# Edits to a nanobody designed against the mRNA interferase RelE/StbE

The target was the mRNA interferase RelE/StbE from Nocardiopsaceae.

Target sequence: MTNEGSRVFEVVFDGRAGKELGKLDKPVARRVYAAVMALAEEPRPEGGRRLSGHTDLWRIRVDDHRVVYSIDDGRLVVVALRVAHRRGVYRKL

Starting nanobody, numbered sequentially along the chain: EVQLVESGGGVVQPGGSLRLSCAASGFTLKDNFMYWYRQAAGIERELIASIIPGDIIEYADSVKGRFTISRDNSENTMYLQMNSLRAEDTGLYYCVKSDRVLPARSVRSAFGHWGQGTLVTVSS

Predicted complex (target, then binder):
């Protein structure tokens, strides 16, 4: 659905995030992918949080996993950078 | 070295079927984001189907229900089964590999490896 006054971001998966997505159980992978694609219309969702110590990194939680992503408002791009179990994802950037 | 070779294009009547193949080498298909794009004369490239890690498959609305993307991991080959073909499906069809998700509406992406294309002509 397109809102005439809303900006829609392009969504990109980094190669690492893509490989990590492929290692998940298929139902989880589908939910992660859907959550990441939803960032196109709202890159800062209610469940999203900025990562401490990083200028433009954010994370969302999907099941027991977290997606670390970046937002480029100037280019209207969101890049999913990592997909990992929640205990380790953002410390490995 | 990454290589993508499309085949299976040809001339077909409206309502007919074609099966396109994309033979890949230099990487493992199932671990990568793979796409079919097409380009009609005078029009920007259109993303029509994708298959990505986790076996997540998506289609453009224009082909949904008529086209089926699949892959054979043992042959490292991706396919596009095209049924109920229409004149507007005429174009050059490209197999694309990218480590990044190409946006469904982006026609300006230069990322990834592109095959040479295979021509599909739907005419009576």
């Amino acid at each position: 659905m397109t809102n005439e006054g809303s900006r829609v971001f392009e969504v990109v998966f980094d190669g690492r995030a893509g490989k990590e997505l492929g290692k998940l159980d298929k139902p989880v992978a589908r939910r992660v992918y859907a959550a990441v694609m939803a960032l196109a219309e709202e890159p800062r969702p209610e469940g999203g949080r900025r990562l401490s110590g990083h200028t433009d990194l954010w994370r969302i939680r999907v099941d027991d996993h977290r997606v670390v992503y970046s937002i480029d408002d100037g280019r209207l791009v969101v890049v999913a950078l990592r997909v990992a179990h929640r205990r380790g994802v953002y410390r490995k950037l | 070295e990454v290589q993508l070779v499309e085949s299976g294009g040809g001339v077909v009547q409206p309502g007919g079927s074609l099966r396109l193949s994309c033979a890949a080498s230099g990487f493992t298909l199932k671990d990568n984001f793979m796409y079919w794009y097409r380009q009609a004369a005078g029009i920007e490239r259109e993303l029509i189907a994708s298959i990505i890690p986790g076996d997540i498959i998506e289609y453009a609305d224009s082909v949904k229900g008529r086209f089926t993307i699949s892959r054979d991991n043992s042959e490292n080959t991706m396919y596009l089964q095209m049924n109920s073909l229409r004149a507007e499906d005429t174009g050059l069809y490209y197999c694309v590999k990218s480590d990044r998700v190409l946006p469904a509406r982006s026609v300006r992406s230069a990322f990834g490896h592109w095959g040479q294309g295979t021509l599909v002509t739907v005419s009576s």

All structures and changes in binding were predicted by a computational model, and none was measured.

(1) The first round changed I to F at position 52 of the binder, where the CDR2 isoleucine had rested against target Y33. Predicted affinity rose sharply, and the variant became the working design. F52 kept the contact, and binder P53 now also reached target L21. An aromatic ring probably offered the tyrosine a broader packing surface than the branched isoleucine had.

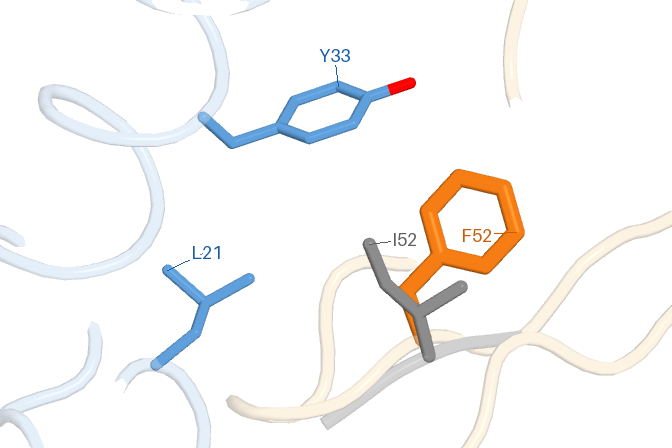
I to F at position 52, with the old side chain in gray, the new one in orange, and target L21 and Y33 in blue. Throughout, dashed lines are the polar contacts of just the one model drawn; the text counts only contacts that most of the models share.

(2) In CDR3, V to L at position 101 replaced a valine that contacted target F13, Y33 and M37 and shared a backbone hydrogen bond with target V11. The edit had little effect on computed affinity and was not kept. Leucine made the same contacts, suggesting that this hydrophobic patch accepted either aliphatic side chain. Binder P103 gained contacts with target V8 and A40, to no evident benefit.

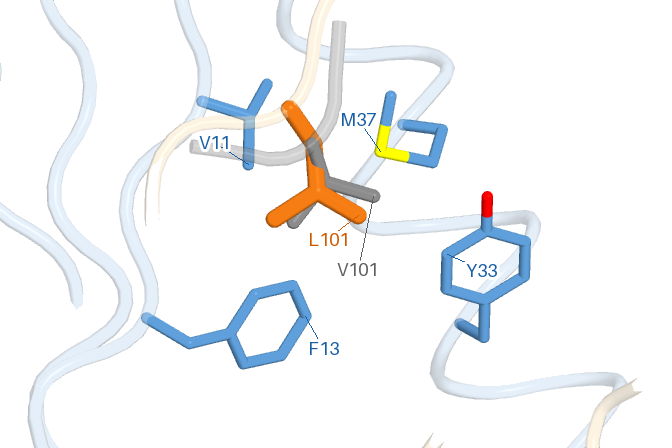
V to L at position 101, with target V11, F13, Y33 and M37.

(3) S to P at position 109 altered a CDR3 residue that had no persistent contact with the target. The binder's modelled hold was essentially unchanged, and serine was retained. Proline also stayed clear of the target, and the loop apparently tolerated its more restricted backbone.

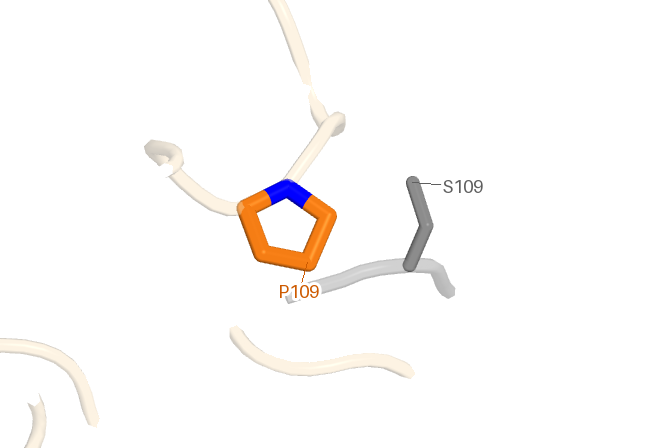
S to P at position 109, with the earlier binder laid onto the new pose and no target residue near enough to draw.

(4) This round combined D to N at position 99 with S to T at position 106, both in CDR3. D99 had touched target V12 and formed a backbone hydrogen bond with target F13, whereas S106 had no stable partner. Affinity was estimated to be higher than that of the working design, and both edits were carried forward. N99 lost the V12 contact but kept the backbone pairing and added a hydrogen bond to the F13 main chain, while T106 remained unengaged. An amide can donate a hydrogen bond where a carboxylate cannot, which might explain the gain, although neither edit was tested alone.

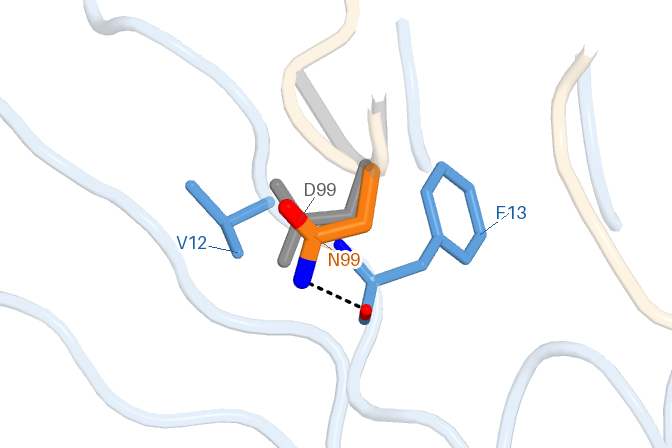
D to N at position 99, with target V12 and F13.

(5) E to K at position 58 in CDR2 was paired with R to G at position 105 in CDR3. E58 had only grazed target Y33, and R105 had made no lasting contact. Adding these edits left the working design's predicted grip about the same, and neither was adopted. K58 lay against the tyrosine, G105 found no partner, and binder F33 lost contact with target G18. Both edited positions seemed peripheral.

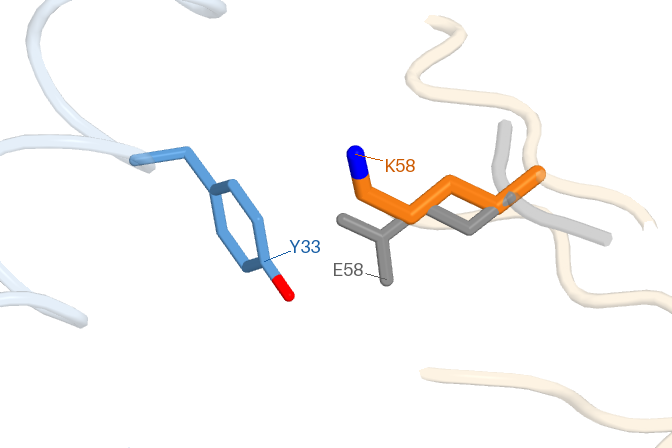
E to K at position 58, with target Y33.

(6) P to L at position 53 accompanied R to K at position 100. The CDR2 proline had sat against target G18 and L21, and the CDR3 arginine had lain along target E10 and V12, forming a salt bridge with E10. Predicted affinity fell steeply, and the pair was discarded. The variant could not be placed reliably on the target. Leucine may have crowded the target helix, or lysine may have paired less well with the glutamate, but the two effects could not be separated.

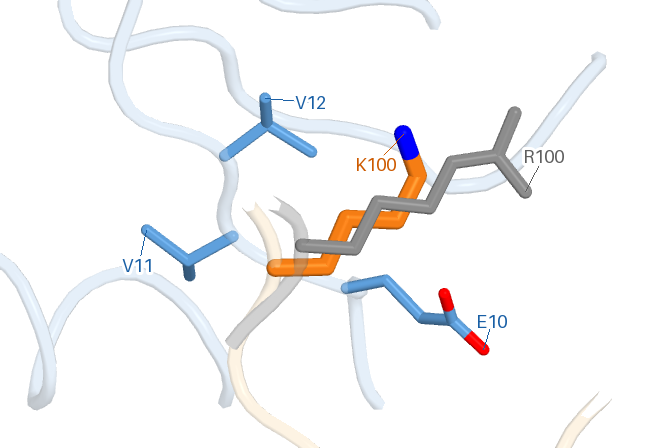
R to K at position 100, with target E10, V11 and V12.

(7) E to K at position 58 was next tried alone, again replacing the glutamate that brushed target Y33. The edit left computed affinity about where it was and was not kept. Lysine settled against the tyrosine. Binder F33 exchanged target G18 for target Y33, binder V101 gained packing against target V11, and binder L102 lost target E10. The indifference to charge reversal suggested that position 58 had no important electrostatic role.

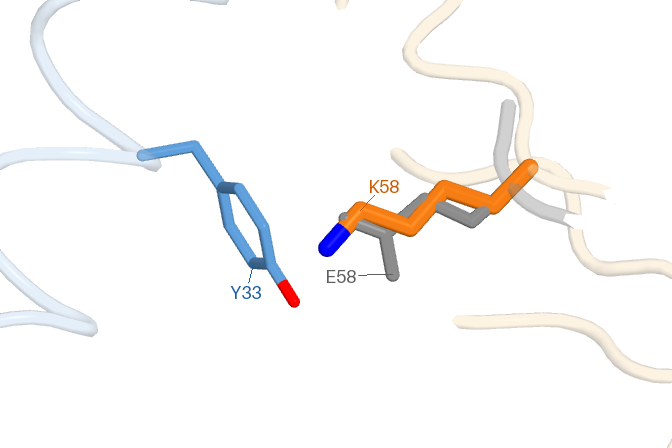
E to K at position 58 as a single edit, with target Y33.

(8) N to F at position 99 replaced the asparagine that was hydrogen-bonded to the main chain of target F13. The binder's predicted hold loosened greatly, so asparagine stayed. F99 preserved the backbone pairing and touched target V12, but the additional hydrogen bond disappeared, as did the contact between binder F33 and target G18. A compact polar side chain probably suited this strand edge better than a bulky ring with no donor group.

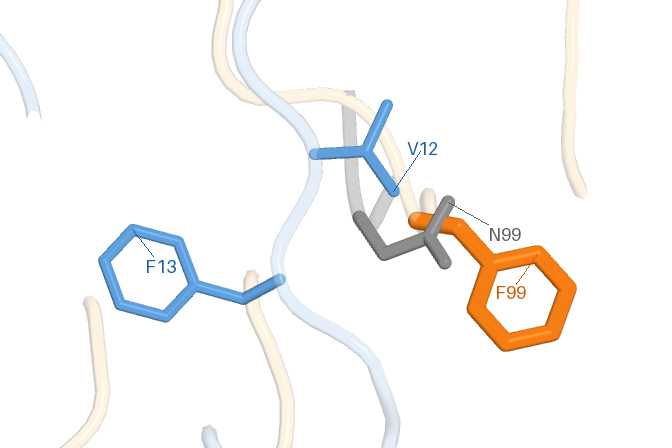
N to F at position 99, with target V12 and F13.

(9) Two CDR2 edits came together, G to Y at position 54 and E to V at position 58. G54 had lightly touched target L21, G22, K26 and A29, and E58 had skimmed target Y33. Estimated affinity was far below that of the working design, and both edits were dropped. No dependable model of the complex emerged. A clash at position 54 was plausible, given how near the glycine lay to the target helices, but this round did not isolate it.

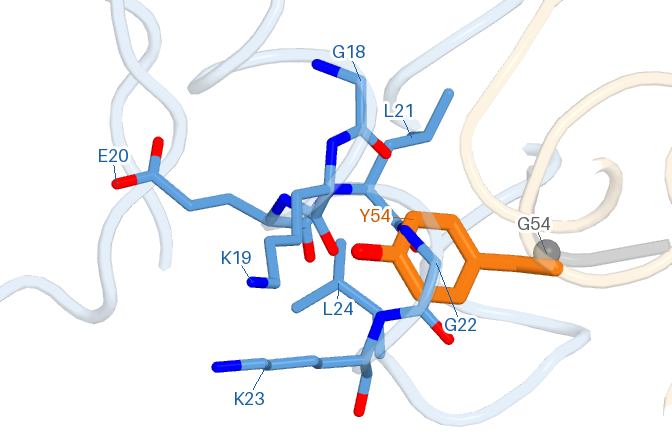
G to Y at position 54, with the variant laid onto the earlier design's pose beside target G18 through L24.

(10) P to T at position 103 replaced a CDR3 proline that had leaned on target V8. The edit improved the working design's predicted grip and was carried forward. T103 itself made no stable contact. Binder F33 moved from target G18 to target Y33, binder V101 gained packing against target V11, and binder L102 lost target E10. The same shifts had brought no benefit in round 7, so the contacts did not explain the gain. Removing the proline may have let the loop adopt a more favorable shape.

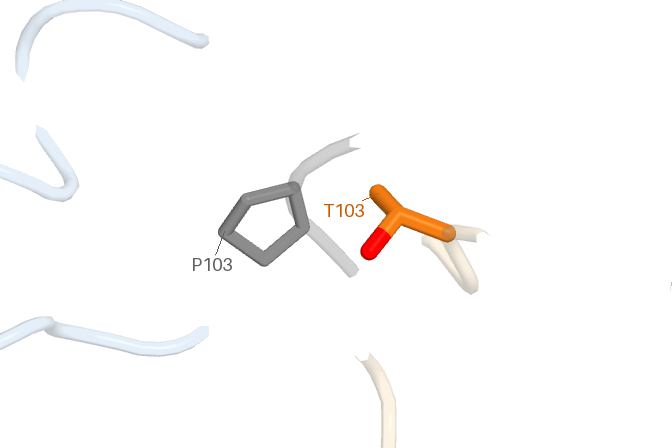
P to T at position 103, with the earlier binder laid onto the new pose and no target residue near enough to draw.

(11) D to E at position 31 in CDR1 was combined with I to M at position 56 in CDR2. D31 had contacted target K19, and I56 had nestled against target A29, R30 and Y33. Predicted affinity went down, and neither edit was retained. Both new residues kept those partners, and M56 also reached target L21, so no lost contact accounted for the decline. Longer, more flexible side chains may have been costlier to fix in place.

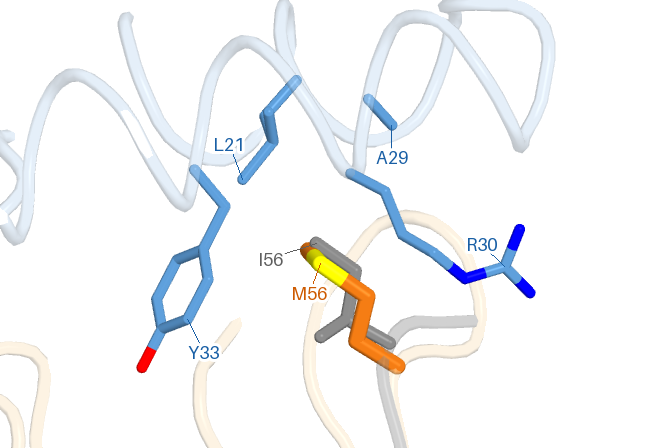
I to M at position 56, with target L21, A29, R30 and Y33.

(12) F to S at position 52 and P to L at position 53 altered neighboring residues, the first touching target Y33 and the second target G18 and L21. The edits severely compromised computed affinity and were rejected. The binding arrangement was too uncertain to assign contacts. Loss of aromatic packing, loss of the compact proline, or both could have been responsible.

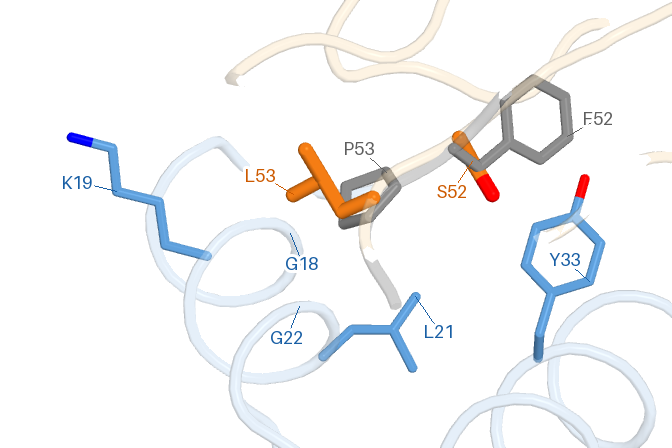
F to S at position 52 and P to L at position 53, with target G18, K19, L21, G22 and Y33.

(13) D to R at position 31 and F to R at position 52 replaced residues that had met target K19 and Y33, respectively. The modelled hold weakened markedly, and the working design stood. The variant had no reliably predicted position on the target. R31 might have repelled the target lysine, and R52 might have brought a charge into a site better suited to nonpolar packing.

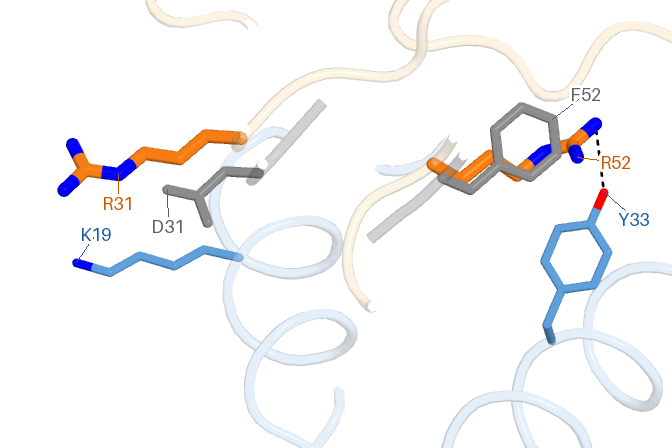
D to R at position 31 and F to R at position 52, with target K19 and Y33.

(14) G to Y at position 54 was tested by itself, at the glycine lying close to target L21, G22, K26 and A29. Affinity was estimated to be much lower than that of the working design, and glycine was kept. Again the complex could not be modelled with confidence, so this edit alone could produce a loss like that in round 9. There was probably no room for a ring, or the turn needed a backbone shape that glycine adopts most easily.

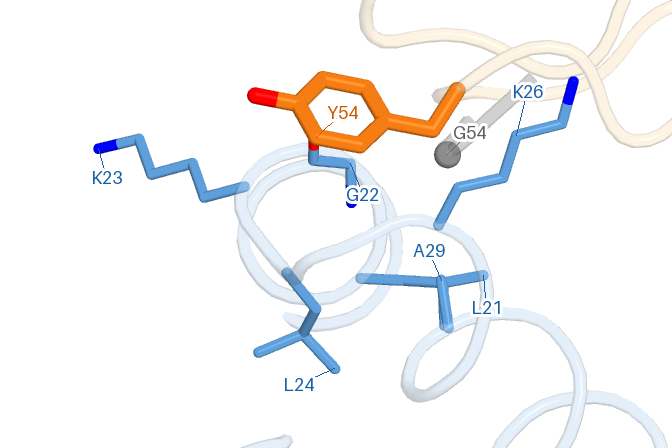
G to Y at position 54, with target L21, G22, K23, L24, K26 and A29.

(15) P to T at position 53 was joined by the reversal N to D at position 99. P53 had contacted target G18 and L21, and N99 had hydrogen-bonded to the backbone of target F13. Together the edits greatly loosened the working design's predicted grip and were set aside. The binder shifted, with T53 hydrogen-bonding to the backbone of target G18 and D99 only grazing F13. Binder D31 and F33 lost target K19 and Y33, respectively. Aspartate had supported the backbone pairing in earlier designs, hinting that the proline edit contributed to the shift.

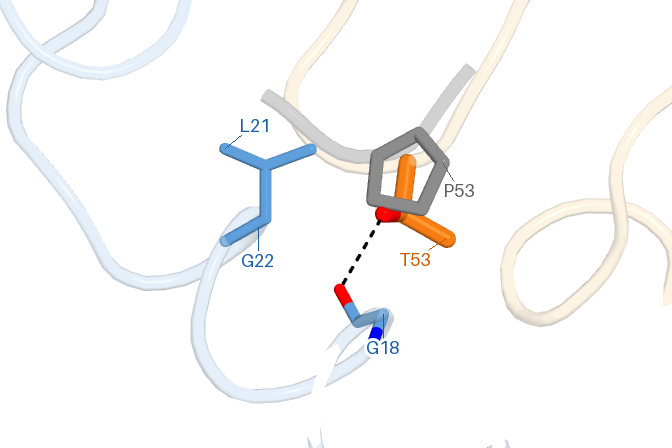
P to T at position 53, with target G18, L21 and G22.

(16) F to M at position 33 in CDR1 was paired with R to G at position 105. Binder F33 had packed against target F13 and Y33, while R105 had marginal contact with target E41. Predicted affinity dropped sharply, and the edits were not adopted. Binder M33 reached only F13, and G105 had no steady partner. Because the edit at 105 had been tolerated in round 5, loss of the aromatic ring was the likelier cause, though the backgrounds differed.

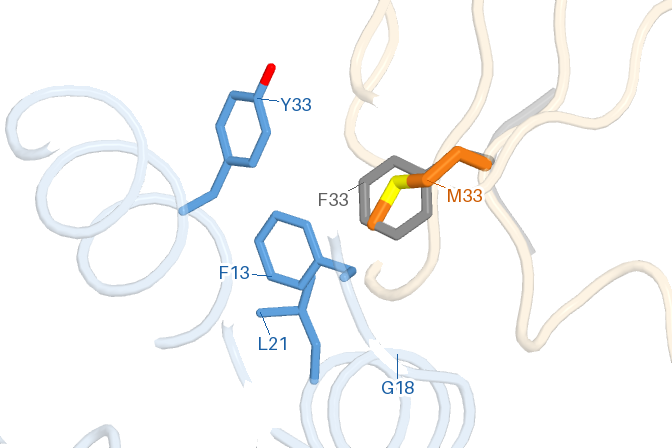
F to M at position 33, with target F13, G18, L21 and Y33.

(17) E to I at position 58 put a branched hydrophobic residue where glutamate had made glancing contact with target Y33. The edit scarcely altered computed affinity, and glutamate remained. Like lysine before it, isoleucine packed against the tyrosine, suggesting that closer contact from this position added little.

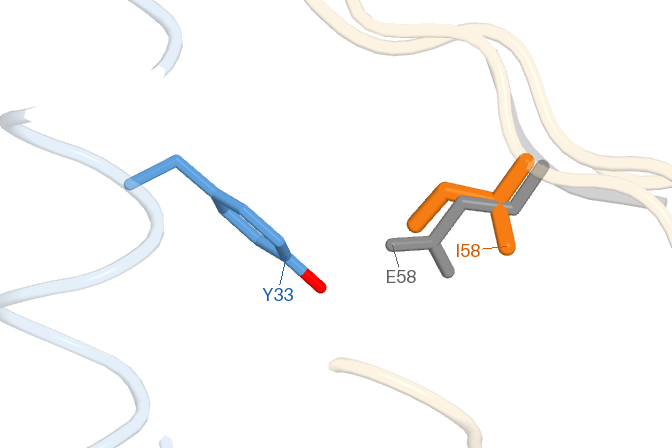
E to I at position 58, with target Y33.

(18) F to N at position 33 came with P to L at position 53. The phenylalanine had contacted target F13 and Y33, and the proline target G18 and L21. The binder's predicted hold became much weaker, and both edits were discarded. In a shifted complex, binder N33 had no stable contact, L53 only brushed target G18 and G22, and binder D31 lost target K19. Binder T103 reached target M37 and binder R105 formed a salt bridge with target E41, but these apparently could not replace the lost packing.

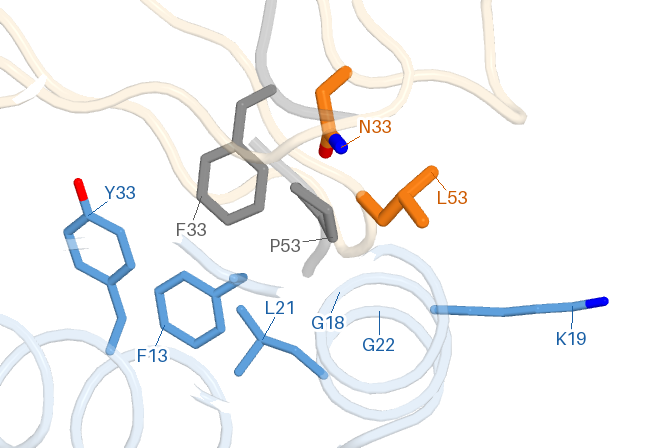
F to N at position 33 and P to L at position 53, with target F13, G18, K19, L21, G22 and Y33.

(19) D to Y at position 31 and P to H at position 53 replaced the aspartate beside target K19 and the proline against target G18 and L21. Estimated affinity was far lower than that of the working design, which was retained. No trustworthy arrangement of the complex was obtained. Histidine may have been too large to sit against the helix at G18, although an effect of the tyrosine could not be excluded.

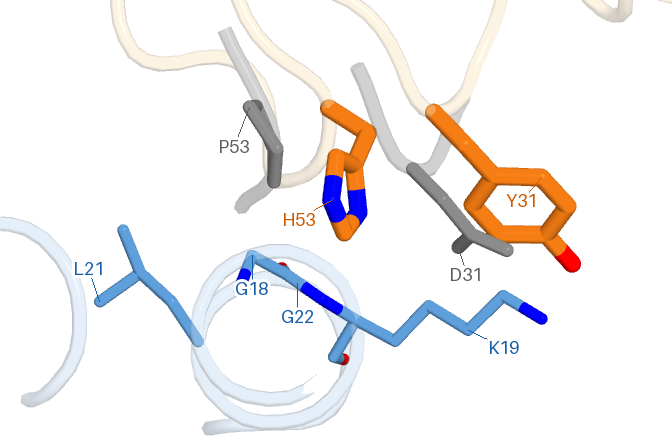
D to Y at position 31 and P to H at position 53, with target G18, K19, L21 and G22.

The best design was that of round 10, which was predicted to bind far better than the starting nanobody. It carried I to F at position 52, D to N at position 99, P to T at position 103 and S to T at position 106.

Final sequence: EVQLVESGGGVVQPGGSLRLSCAASGFTLKDNFMYWYRQAAGIERELIASIFPGDIIEYADSVKGRFTISRDNSENTMYLQMNSLRAEDTGLYYCVKSNRVLTARTVRSAFGHWGQGTLVTVSS

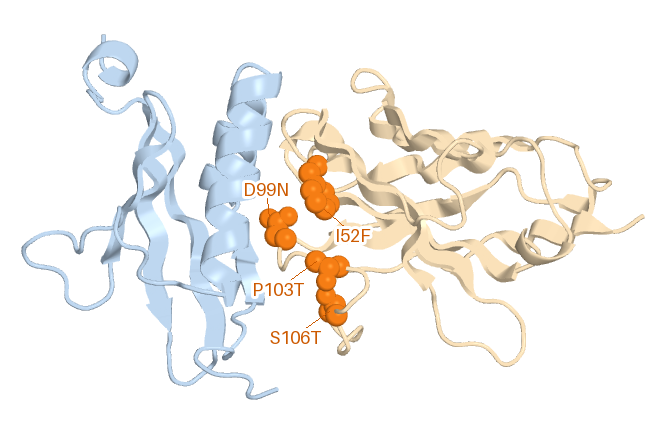
The whole final complex, with the target in pale blue, the binder in pale orange, and side chains that differ from the start as orange spheres.

Overall, the predictions favored a binder that combined aromatic packing with backbone pairing along a target strand. Phenylalanine was preferred at binder position 52, against target Y33, and probably at binder position 33, against target F13 and Y33. In CDR3, N99 and V101 paired with the backbones of target F13 and V11. A small amide appeared best at 99, and either valine or leucine served at 101. Threonine was favored over proline at 103, despite making no steady contact. Binder I56 covered target A29, R30 and Y33. Complementary charges completed the interface, with binder D31 beside target K19 and salt bridges from binder D55 and R100 to target K26 and E10, although their individual contributions were not tested.

The predictions also favored keeping the compact P53 and G54 where CDR2 approached the target helices. Every variant lacking that proline fared far worse, though each carried a second edit. The clearest things to avoid were tyrosine at binder position 54 and phenylalanine at 99, while paired edits also argued against removing the rings at 33 and 52. Lysine or isoleucine at 58 and proline at 109 were tolerated but offered no predicted gain.